Redesigning a minibinder against nicotinate-nucleotide adenylyltransferase

A histidine, poised where a loop turns into a helix, marks the site studied here on the nicotinate-nucleotide adenylyltransferase of a Chloroflexota bacterium. The binder had 63 residues, arranged as two helices and an acidic tail. Nothing was measured: all structures and outcomes came from computational prediction.

Target sequence: MKPEYGMVHGRFQPFHNGHLEYLRAARELCDTLIVGITNPDPTLIVEEPTSEHRHLPESNPYTYFQRLLMVREVLRDEGAPDECSIIIPFPINSPERWRYYIPPNAIHYVRVFSDWEQSKVDRLREHGYAVEVLHPGIEKEIEASEVRRRMASGEDWQ

Starting binder sequence: MPTRRERLRRLLERLRPEAFERNGLDPNSPEGKKFYKRTNDYAEDLLDYLDGKDGDDDDDDDD

In silico complex, binder last:
């Protein structure tokens, strides 16, 4: 029997096809998918030892509402019934506030690429939330990371 | 009536200039042109993927 609530988390800055793969996989595991948009308030973003980029203004071009619109339209494009998806803000950097946003018995689905995501898993479990680790496709992950690194290096001078 | 795909495309196109305004970028500057191409490429890759085409430009992480 599937859990009533499953939850995914992401910055969605912007939403992209890797996020879509994540949402699709999670939707198959639960009855209702909660999509937590992280760092809804940019004044609460802090630099983490495990990340060199997530706190930077250029890595956060969209507001919470803009990201909510992206996620909502993607789910509608997928044909997901509105009642089977819930989009909420998720203050990832403020664990003391999580109880005001997320149900206590949701299963959190987390893909682990680095120490950052492992830290997220540990923090969720420490605060009493169930976590199921999802394994990403390694070959696609490597290929996409390399493309993004080349783009960030300014190779696109055209 | 626009299709769901057309609504998503229109949304992605609308949000790009809003992001420029909020970040203070001049779309005609070198930085603005790079930002535009990066955000446009993510949007086109997503739309292509939804159409069943190749274009797996995955992010390293979900956050």
């Amino acid at each position: 029997m599937k859990p009533e609530y499953g939850m995914v988390h992401g910055r969605f800055q912007p939403f992209h096809n890797g996020h879509l793969e994540y949402l699709r996989a999670a939707r198959e595991l639960c009855d209702t998918l909660i999509v937590g948009i992280t760092n809804p308030d940019p004044t609460l973003i802090v630099e983490e030892p495990t990340s060199e980029h997530r706190h930077l203004p250029e890595s956060n071009p969209y507001t919470y509402f803009q990201r909510l619109l992206m996620v909502r339209e993607v789910l509608r494009d997928e044909g997901a019934p509105d009642e089977c998806s819930i989009i909420i803000p998720f203050p990832i950097n403020s664990p003391e506030r999580w109880r005001y946003y997320i149900p206590p018995n949701a299963i959190h689905y987390v893909r682990v690429f680095s120490d950052w995501e492992q830290s997220k898993v540990d923090r969720l479990r420490e605060h009493g939330y169930a976590v199921e680790v999802l394994h990403p496709g390694i070959e696609k992950e490597i290929e996409a990371s390399e493309v993004r690194r080349r783009m960030a290096s300014g190779e696109d001078w055209q | 009536m626009p299709t769901r795909r057309e609504r998503l495309r229109r949304l992605l196109e609308r949000l790009r200039p809003e992001a420029f305004e909020r970040n203070g970028l001049d779309p005609n500057s070198p930085e603005g042109k790079k930002f535009y191409k990066r955000t446009n490429d993510y949007a086109e890759d997503l739309l292509d993927y939804l159409d069943g085409k190749d274009g797996d430009d995955d992010d390293d992480d979900d956050d």

At the outset, the binder's first helix ran from target Asp77 to Pro61, its second lay along target Pro14 to Glu21, and its tail reached target Arg11, Arg54 and Arg111. A script made each design by swapping binder residues in the incumbent, the best design so far.

1. Judged against the incumbent, p.Leu8Gln + p.Leu11Phe + p.Tyr42Val conferred diminished predicted binding. Binder Leu8 and Leu11 had rested against the target helix bearing Leu69, Glu73 and Val74, and binder Tyr42 against target Pro14 and His16. The variant could not be placed reliably. Added polarity at 8, bulk at 11 or lost reach at 42 might each have been responsible.

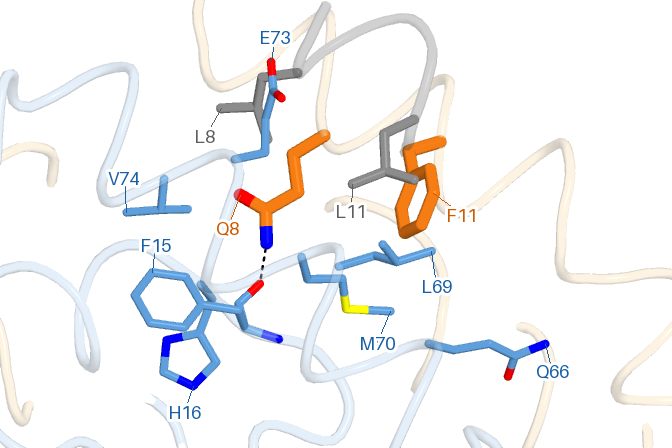
The swaps p.Leu8Gln and p.Leu11Phe near target Leu69, Glu73 and Val74, with old side chains gray, new ones orange and target residues blue. Here and below, any dashes link polar atoms that lie close in one sampled model; the discussion ignores those that don't recur across predictions.

2. Following p.Leu11Tyr + p.Lys37His, predicted affinity fell below the incumbent's. No dependable complex emerged. The swaps replaced the leucine beside target Leu69 and Glu73, and a lysine that had hydrogen-bonded to target Gln158. A ring at binder position 11 had again accompanied a loss, hinting at limited room there.

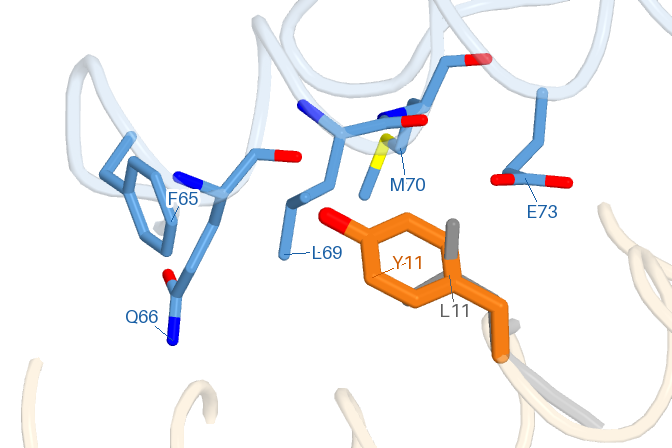
The swap p.Leu11Tyr, overlaid on the earlier pose, near target Leu69 and Glu73.

3. Carrying p.Arg4His + p.Leu8Met + p.Phe35Met, the binder was predicted to be about as strong as the incumbent, which stayed. Binder His4 hydrogen-bonded to target Glu73 in place of the Arg76 backbone. The methionines kept their predecessors' partners, with position 8 also reaching target Met70 and Asp77, and position 35 target Glu58. Binder Leu11 and Leu15 lost contacts, perhaps cancelling these gains.

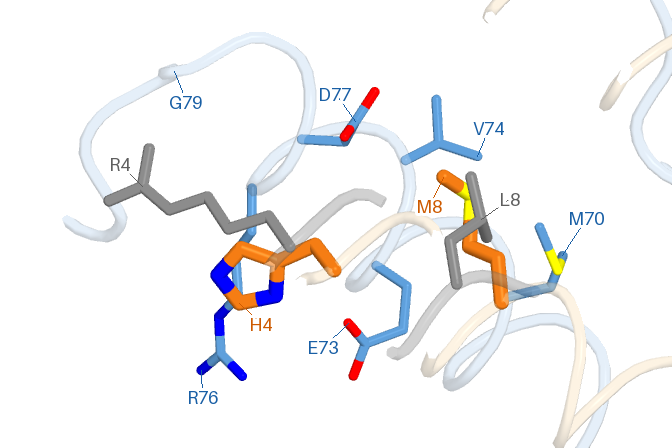
The swaps p.Arg4His and p.Leu8Met near target Met70, Glu73, Val74, Arg76 and Asp77.

4. Against the incumbent, p.Arg5Phe + p.Leu12Glu + p.Asp62Gln weakened modelled binding. The variant's position was uncertain. Neutral side chains could not reproduce the salt bridges from binder Arg5 to target Asp77 or from binder Asp62 to target Arg111, and a charge replaced a leucine that had grazed target Met70. Any of these could have hurt.

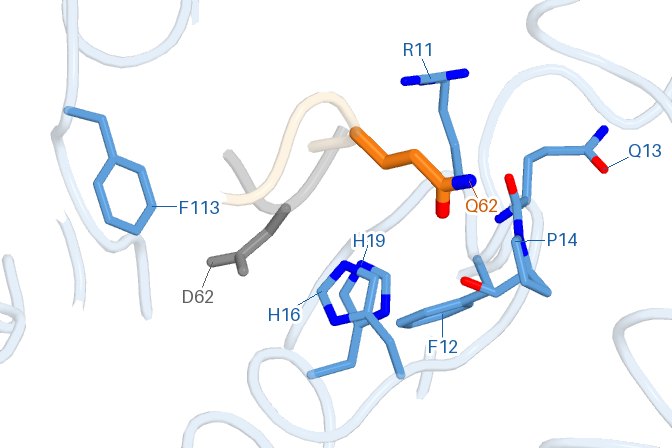
The swap p.Asp62Gln, overlaid on the earlier pose, near target Arg11, His19 and Phe113.

5. After p.Thr39His + p.Asp57Gln + p.Asp59Thr, predicted affinity increased, and this design became the incumbent. Binder Thr39 had only brushed target Tyr62; the longer histidine hydrogen-bonded to it and lay against both it and Pro14. Binder Gln57 formed hydrogen bonds to target Glu21 and Lys140, while position 59 let go of target His16. An amide plausibly suited the glutamate's neighbourhood better than an acid, though no swap was tested alone.

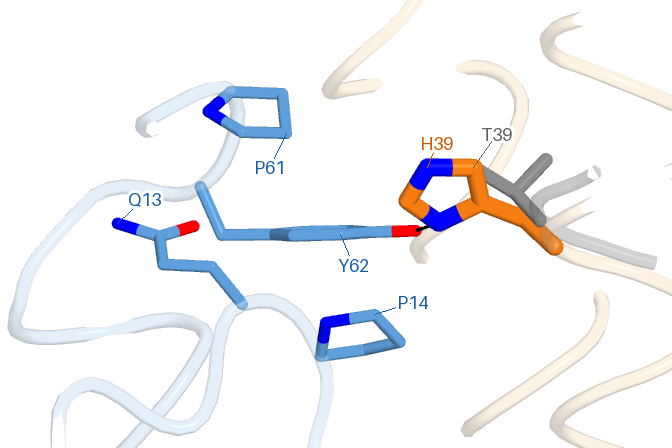
The swap p.Thr39His near target Pro14 and Tyr62.

6. With p.Arg4Lys + p.Asp58Tyr, the binder was expected to be stronger than the incumbent, and replaced it. Binder Lys4 preserved the arginine's contacts with target Arg76 and Asp77. Binder Tyr58 settled against target His16 and Asn17, which the aspartate had scarcely reached, and its backbone hydrogen-bonded to Asn17. The ring's broad surface seemed the likelier benefit, outweighing the lost salt bridge between binder Asp62 and target Arg111.

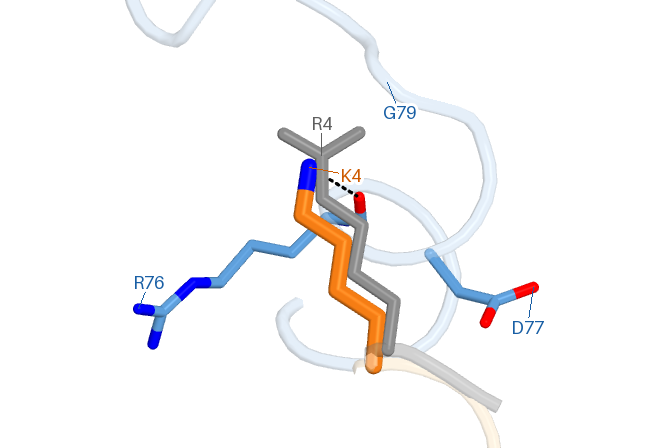
The swap p.Arg4Lys near target Arg76 and Asp77.

7. Relative to the incumbent, p.Lys4Arg + p.Leu15Lys + p.Arg38Ser greatly diminished predicted binding. No trustworthy arrangement was found. Arginine at binder position 4 had been accommodated before, and binder Arg38 had no lasting target contact. Suspicion therefore fell on position 15, where a charge replaced a leucine nestled among target Gln66, Leu69 and Met70.

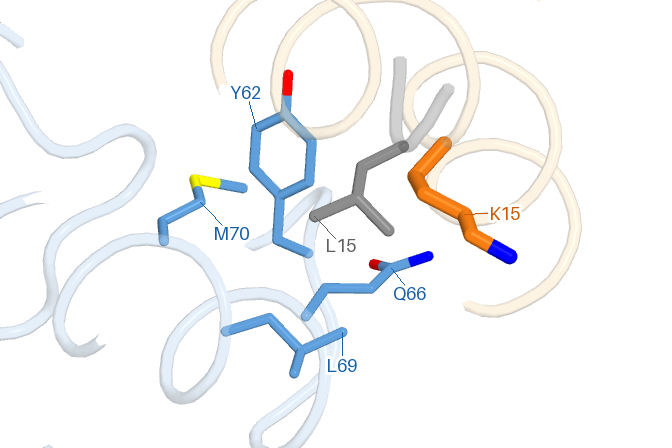
The swap p.Leu15Lys near target Gln66, Leu69 and Met70.

8. Following p.Leu12Tyr + p.Glu44Gln + p.Tyr49Phe, computed affinity rose above the incumbent's, and all three swaps were carried forward. Binder Tyr12 kept the leucine's contact with target Met70, extended to Pro14 and hydrogen-bonded to the Phe15 backbone. A long ring with a polar tip apparently suited this gap. Binder Phe49 still met target Asn17 and Leu20 without its hydroxyl, and position 44 remained out of steady contact.

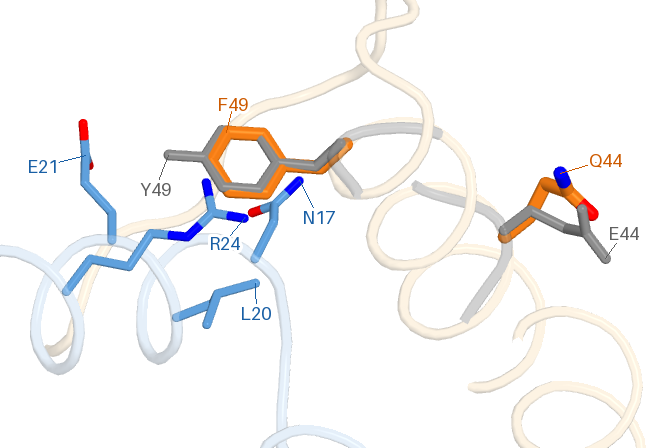
The swaps p.Glu44Gln and p.Tyr49Phe, with target Asn17, Leu20, Glu21 and Arg24.

9. Carrying p.Tyr42Met + p.Asp56Lys, the binder was predicted to be stronger than the incumbent, and succeeded it. The contacts offered little explanation. Like the tyrosine, binder Met42 touched target Pro14 and His16, and position 56 kept its backbone hydrogen bond to target Asn17. Reversing that charge may have eased repulsion within the acidic tail or from nearby target Glu21.

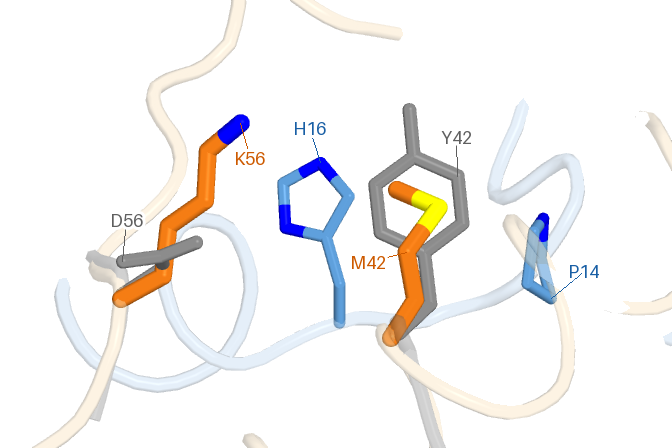
The swaps p.Tyr42Met and p.Asp56Lys, with target Pro14 and His16.

10. Judged against the incumbent, p.Asp45Ser + p.Leu50Met reduced predicted binding. Binder Met50 stretched beyond target Leu20 to Val74, Asp77 and Glu78, while position 45 still only skimmed target Asn17. However, binder Leu15 parted from target Leu69, and binder Asn23 lost its hydrogen bond to the target Pro61 backbone. Extra reach at one position evidently did not improve the whole interface.

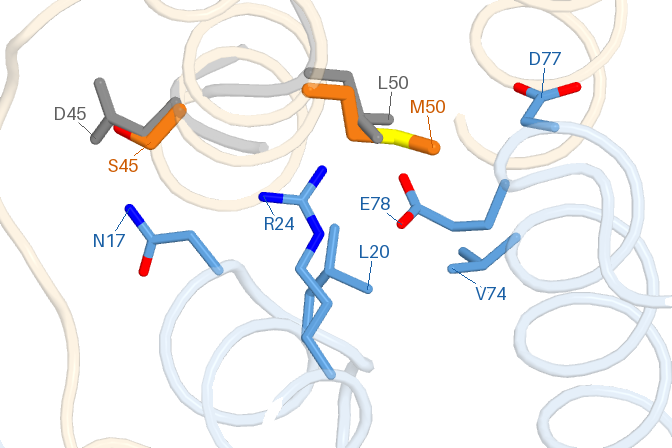
The swaps p.Asp45Ser and p.Leu50Met near target Asn17, Leu20, Val74, Asp77 and Glu78.

11. After p.Glu13Asp + p.Phe20Val + p.Leu50Met, modelled affinity was roughly maintained, and the incumbent stayed. Binder Met50 made the same additional contacts, the smaller Val20 gave up phenylalanine's contact with target Pro61, and position 13 had no steady partner before or after. Methionine at 50 thus appeared tolerable, suggesting that the previous loss involved p.Asp45Ser or the particular combination.

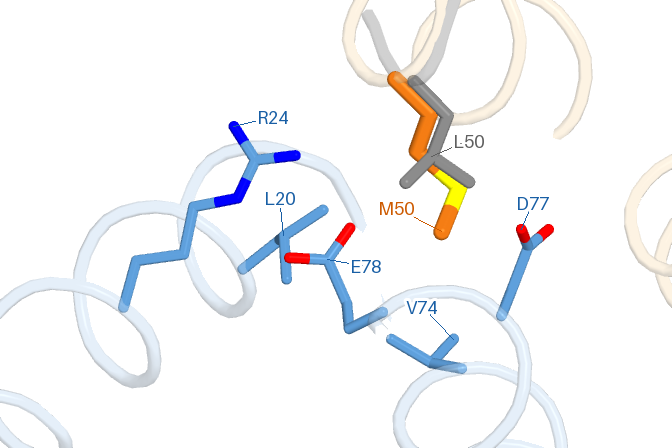
The swap p.Leu50Met near target Leu20, Val74, Asp77 and Glu78.

12. With p.Ala19Glu + p.Arg22Gln + p.His39Phe, the binder was expected to be far weaker than the incumbent. Binder Arg22 had hydrogen-bonded to target Gln66 and the Pro61 backbone; the shorter glutamine held neither. Binder Phe39 still lay against target Pro14 and Tyr62 but could not reproduce the histidine's hydrogen bond. Binder Glu19 traded target Tyr62 for Thr63 and gained a backbone bond to Pro61. The lost side-chain hydrogen bonds probably mattered more.

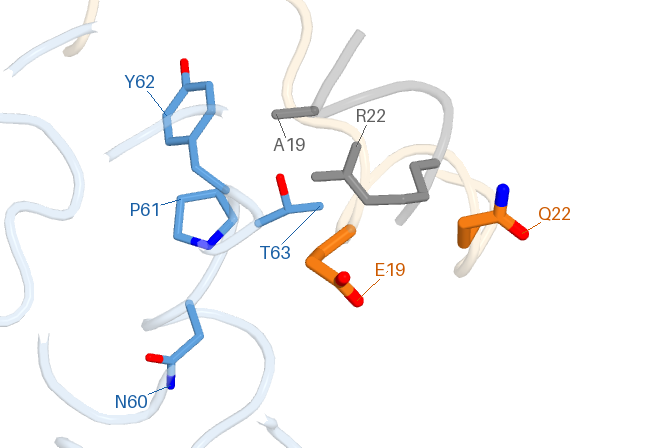
The swaps p.Ala19Glu and p.Arg22Gln near target Pro61, Tyr62 and Thr63, with the old binder overlaid on the new pose.

13. Against the incumbent, p.Leu11Phe + p.Arg22Met + p.Leu46Glu sharply diminished predicted binding. The binder could not be positioned with confidence, and each swap was a plausible cause. A ring returned to position 11, methionine lacked the hydrogen-bond donors of binder Arg22, and a carboxylate replaced the leucine covering target Asn17 and Leu20.

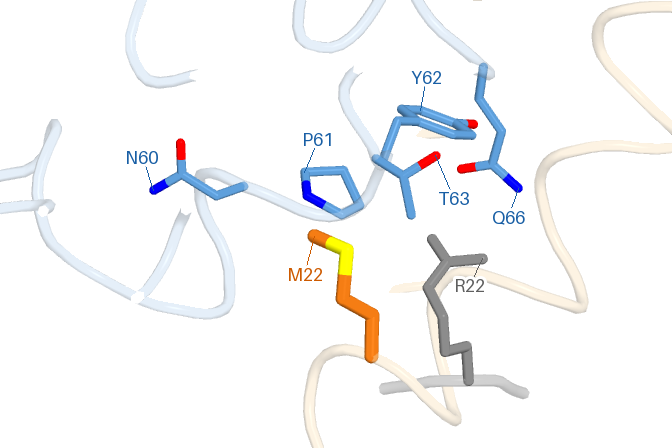
The swap p.Arg22Met near target Pro61, Thr63 and Gln66.

14. Following p.Arg5Ile + p.Arg14Lys + p.Phe35Tyr, computed affinity fell far below the incumbent's. Isoleucine at binder position 5 abolished the salt bridge to target Asp77. Position 14 lost a faint contact with target Leu69, and binder Tyr35 only grazed target Glu58, where phenylalanine had rested. The salt bridge was the clearest loss, consistent with design 4, although binder Asp63 also loosened its hold on target Arg11.

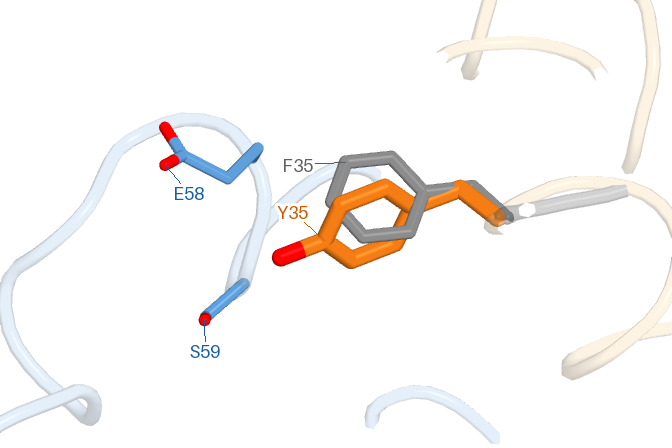
The swap p.Phe35Tyr near target Glu58 and Ser59, with the old binder overlaid on the new pose.

15. Carrying p.Arg7Phe + p.Leu50Tyr + p.Asp63Leu, the binder was predicted to be much weaker than the incumbent. Its placement was unresolved. Hydrophobic side chains could supply neither the salt bridge from binder Arg7 to target Glu73 nor the hydrogen bonds from binder Asp63 to the backbone of target Arg11 and Phe12. Tyrosine may also have been too bulky beside target Leu20.

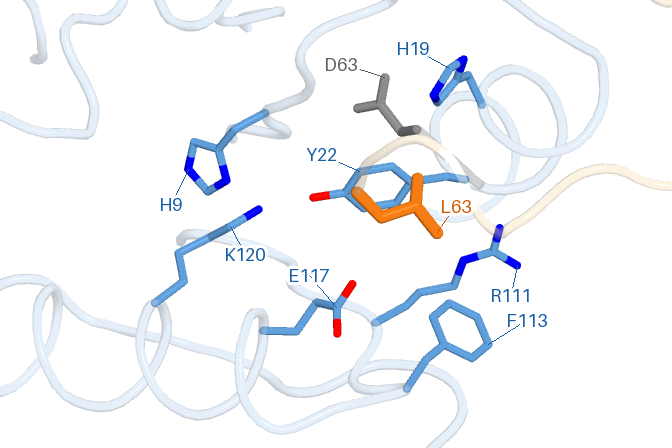
The swap p.Asp63Leu, overlaid on the earlier pose, near target His19, Tyr22 and Arg111.

16. Relative to the incumbent, p.Leu15Met + p.Arg22Lys conferred diminished modelled binding. Binder Met15 kept target Gln66 and Met70 but exchanged Leu69 for Tyr62. Binder Lys22 retained the positive charge yet made no steady contact, and neighbouring Asn23 lost its bond to the target Pro61 backbone. This suggested that position 22 depended on arginine's branched array of hydrogen-bond donors, beyond its charge.

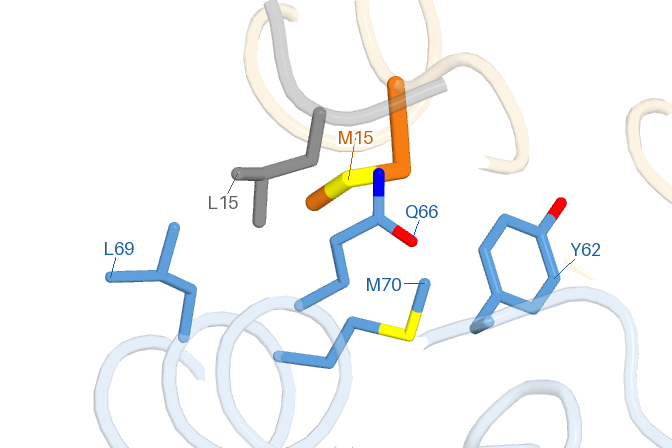
The swap p.Leu15Met near target Tyr62, Gln66, Leu69 and Met70.

17. After p.Lys4Arg + p.Gln57Pro + p.Tyr58Thr, predicted affinity decreased from the incumbent's. Binder Arg4 still touched target Asp77. Proline at 57, having no hydrogen-bond donor, lost the glutamine's bonds to target Asn17 and Glu21. Binder Thr58 kept its His16 contact and backbone bond to Asn17 on the target, but no longer covered Asn17. This thinner hold on the start of the target helix probably explained the decline.

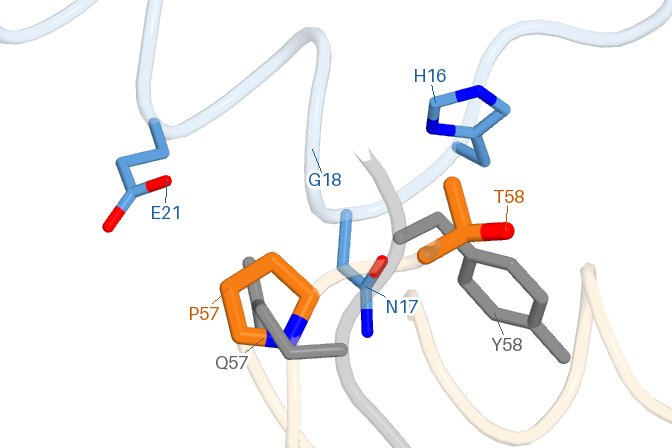
The swaps p.Gln57Pro and p.Tyr58Thr near target His16, Asn17 and Glu21.

Design 9 was the best overall, with a confidently modelled interface and far better predicted binding than the starting binder. It carried p.Arg4Lys + p.Leu12Tyr + p.Thr39His + p.Tyr42Met + p.Glu44Gln + p.Tyr49Phe + p.Asp56Lys + p.Asp57Gln + p.Asp58Tyr + p.Asp59Thr.

Final binder sequence: MPTKRERLRRLYERLRPEAFERNGLDPNSPEGKKFYKRHNDMAQDLLDFLDGKDGKQYTDDDD

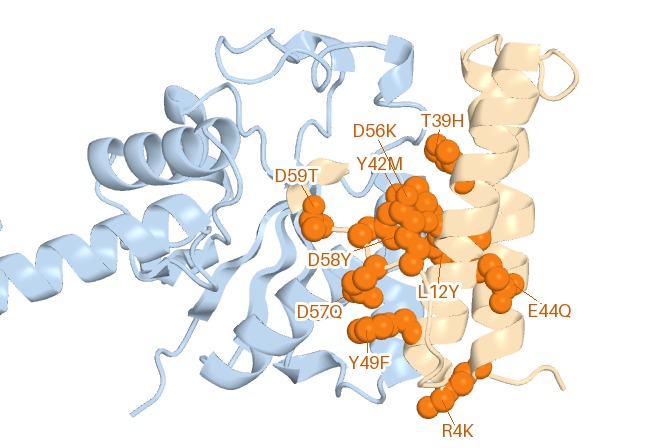
The final complex, with the target pale blue, the binder pale orange and side chains that differ from the start as orange spheres.

Because swaps came in groups, the preferences at single positions remained inferences. On the binder's first helix, the predictions favored arginines at 5 and 7 opposite target Asp77 and Glu73, and aliphatic side chains at 8, 11 and 15 along the target's Gln66 to Val74 face. They also favored tyrosine at 12, spanning target Met70 and Phe15, and arginine at 22 for target Pro61 and Gln66.

On the second helix, they favored histidine at 39 against target Tyr62, and nonpolar residues at 42, 46, 49 and 50 over target Pro14, His16 and Leu20. In the tail, they favored trading the acids at 56 to 59 for a varied stretch, with glutamine at 57 and tyrosine at 58 around target Asn17. The terminal aspartates were best kept, with 60 and 61 facing target Arg111 and Arg54, and 63 bonding to the target backbone at Arg11 and Phe12.

The predictions disfavored designs with rings at binder position 11, charges at 15 or 46, hydrophobic replacements at 5, 7 or 63, or glutamine, methionine or even lysine in place of Arg22.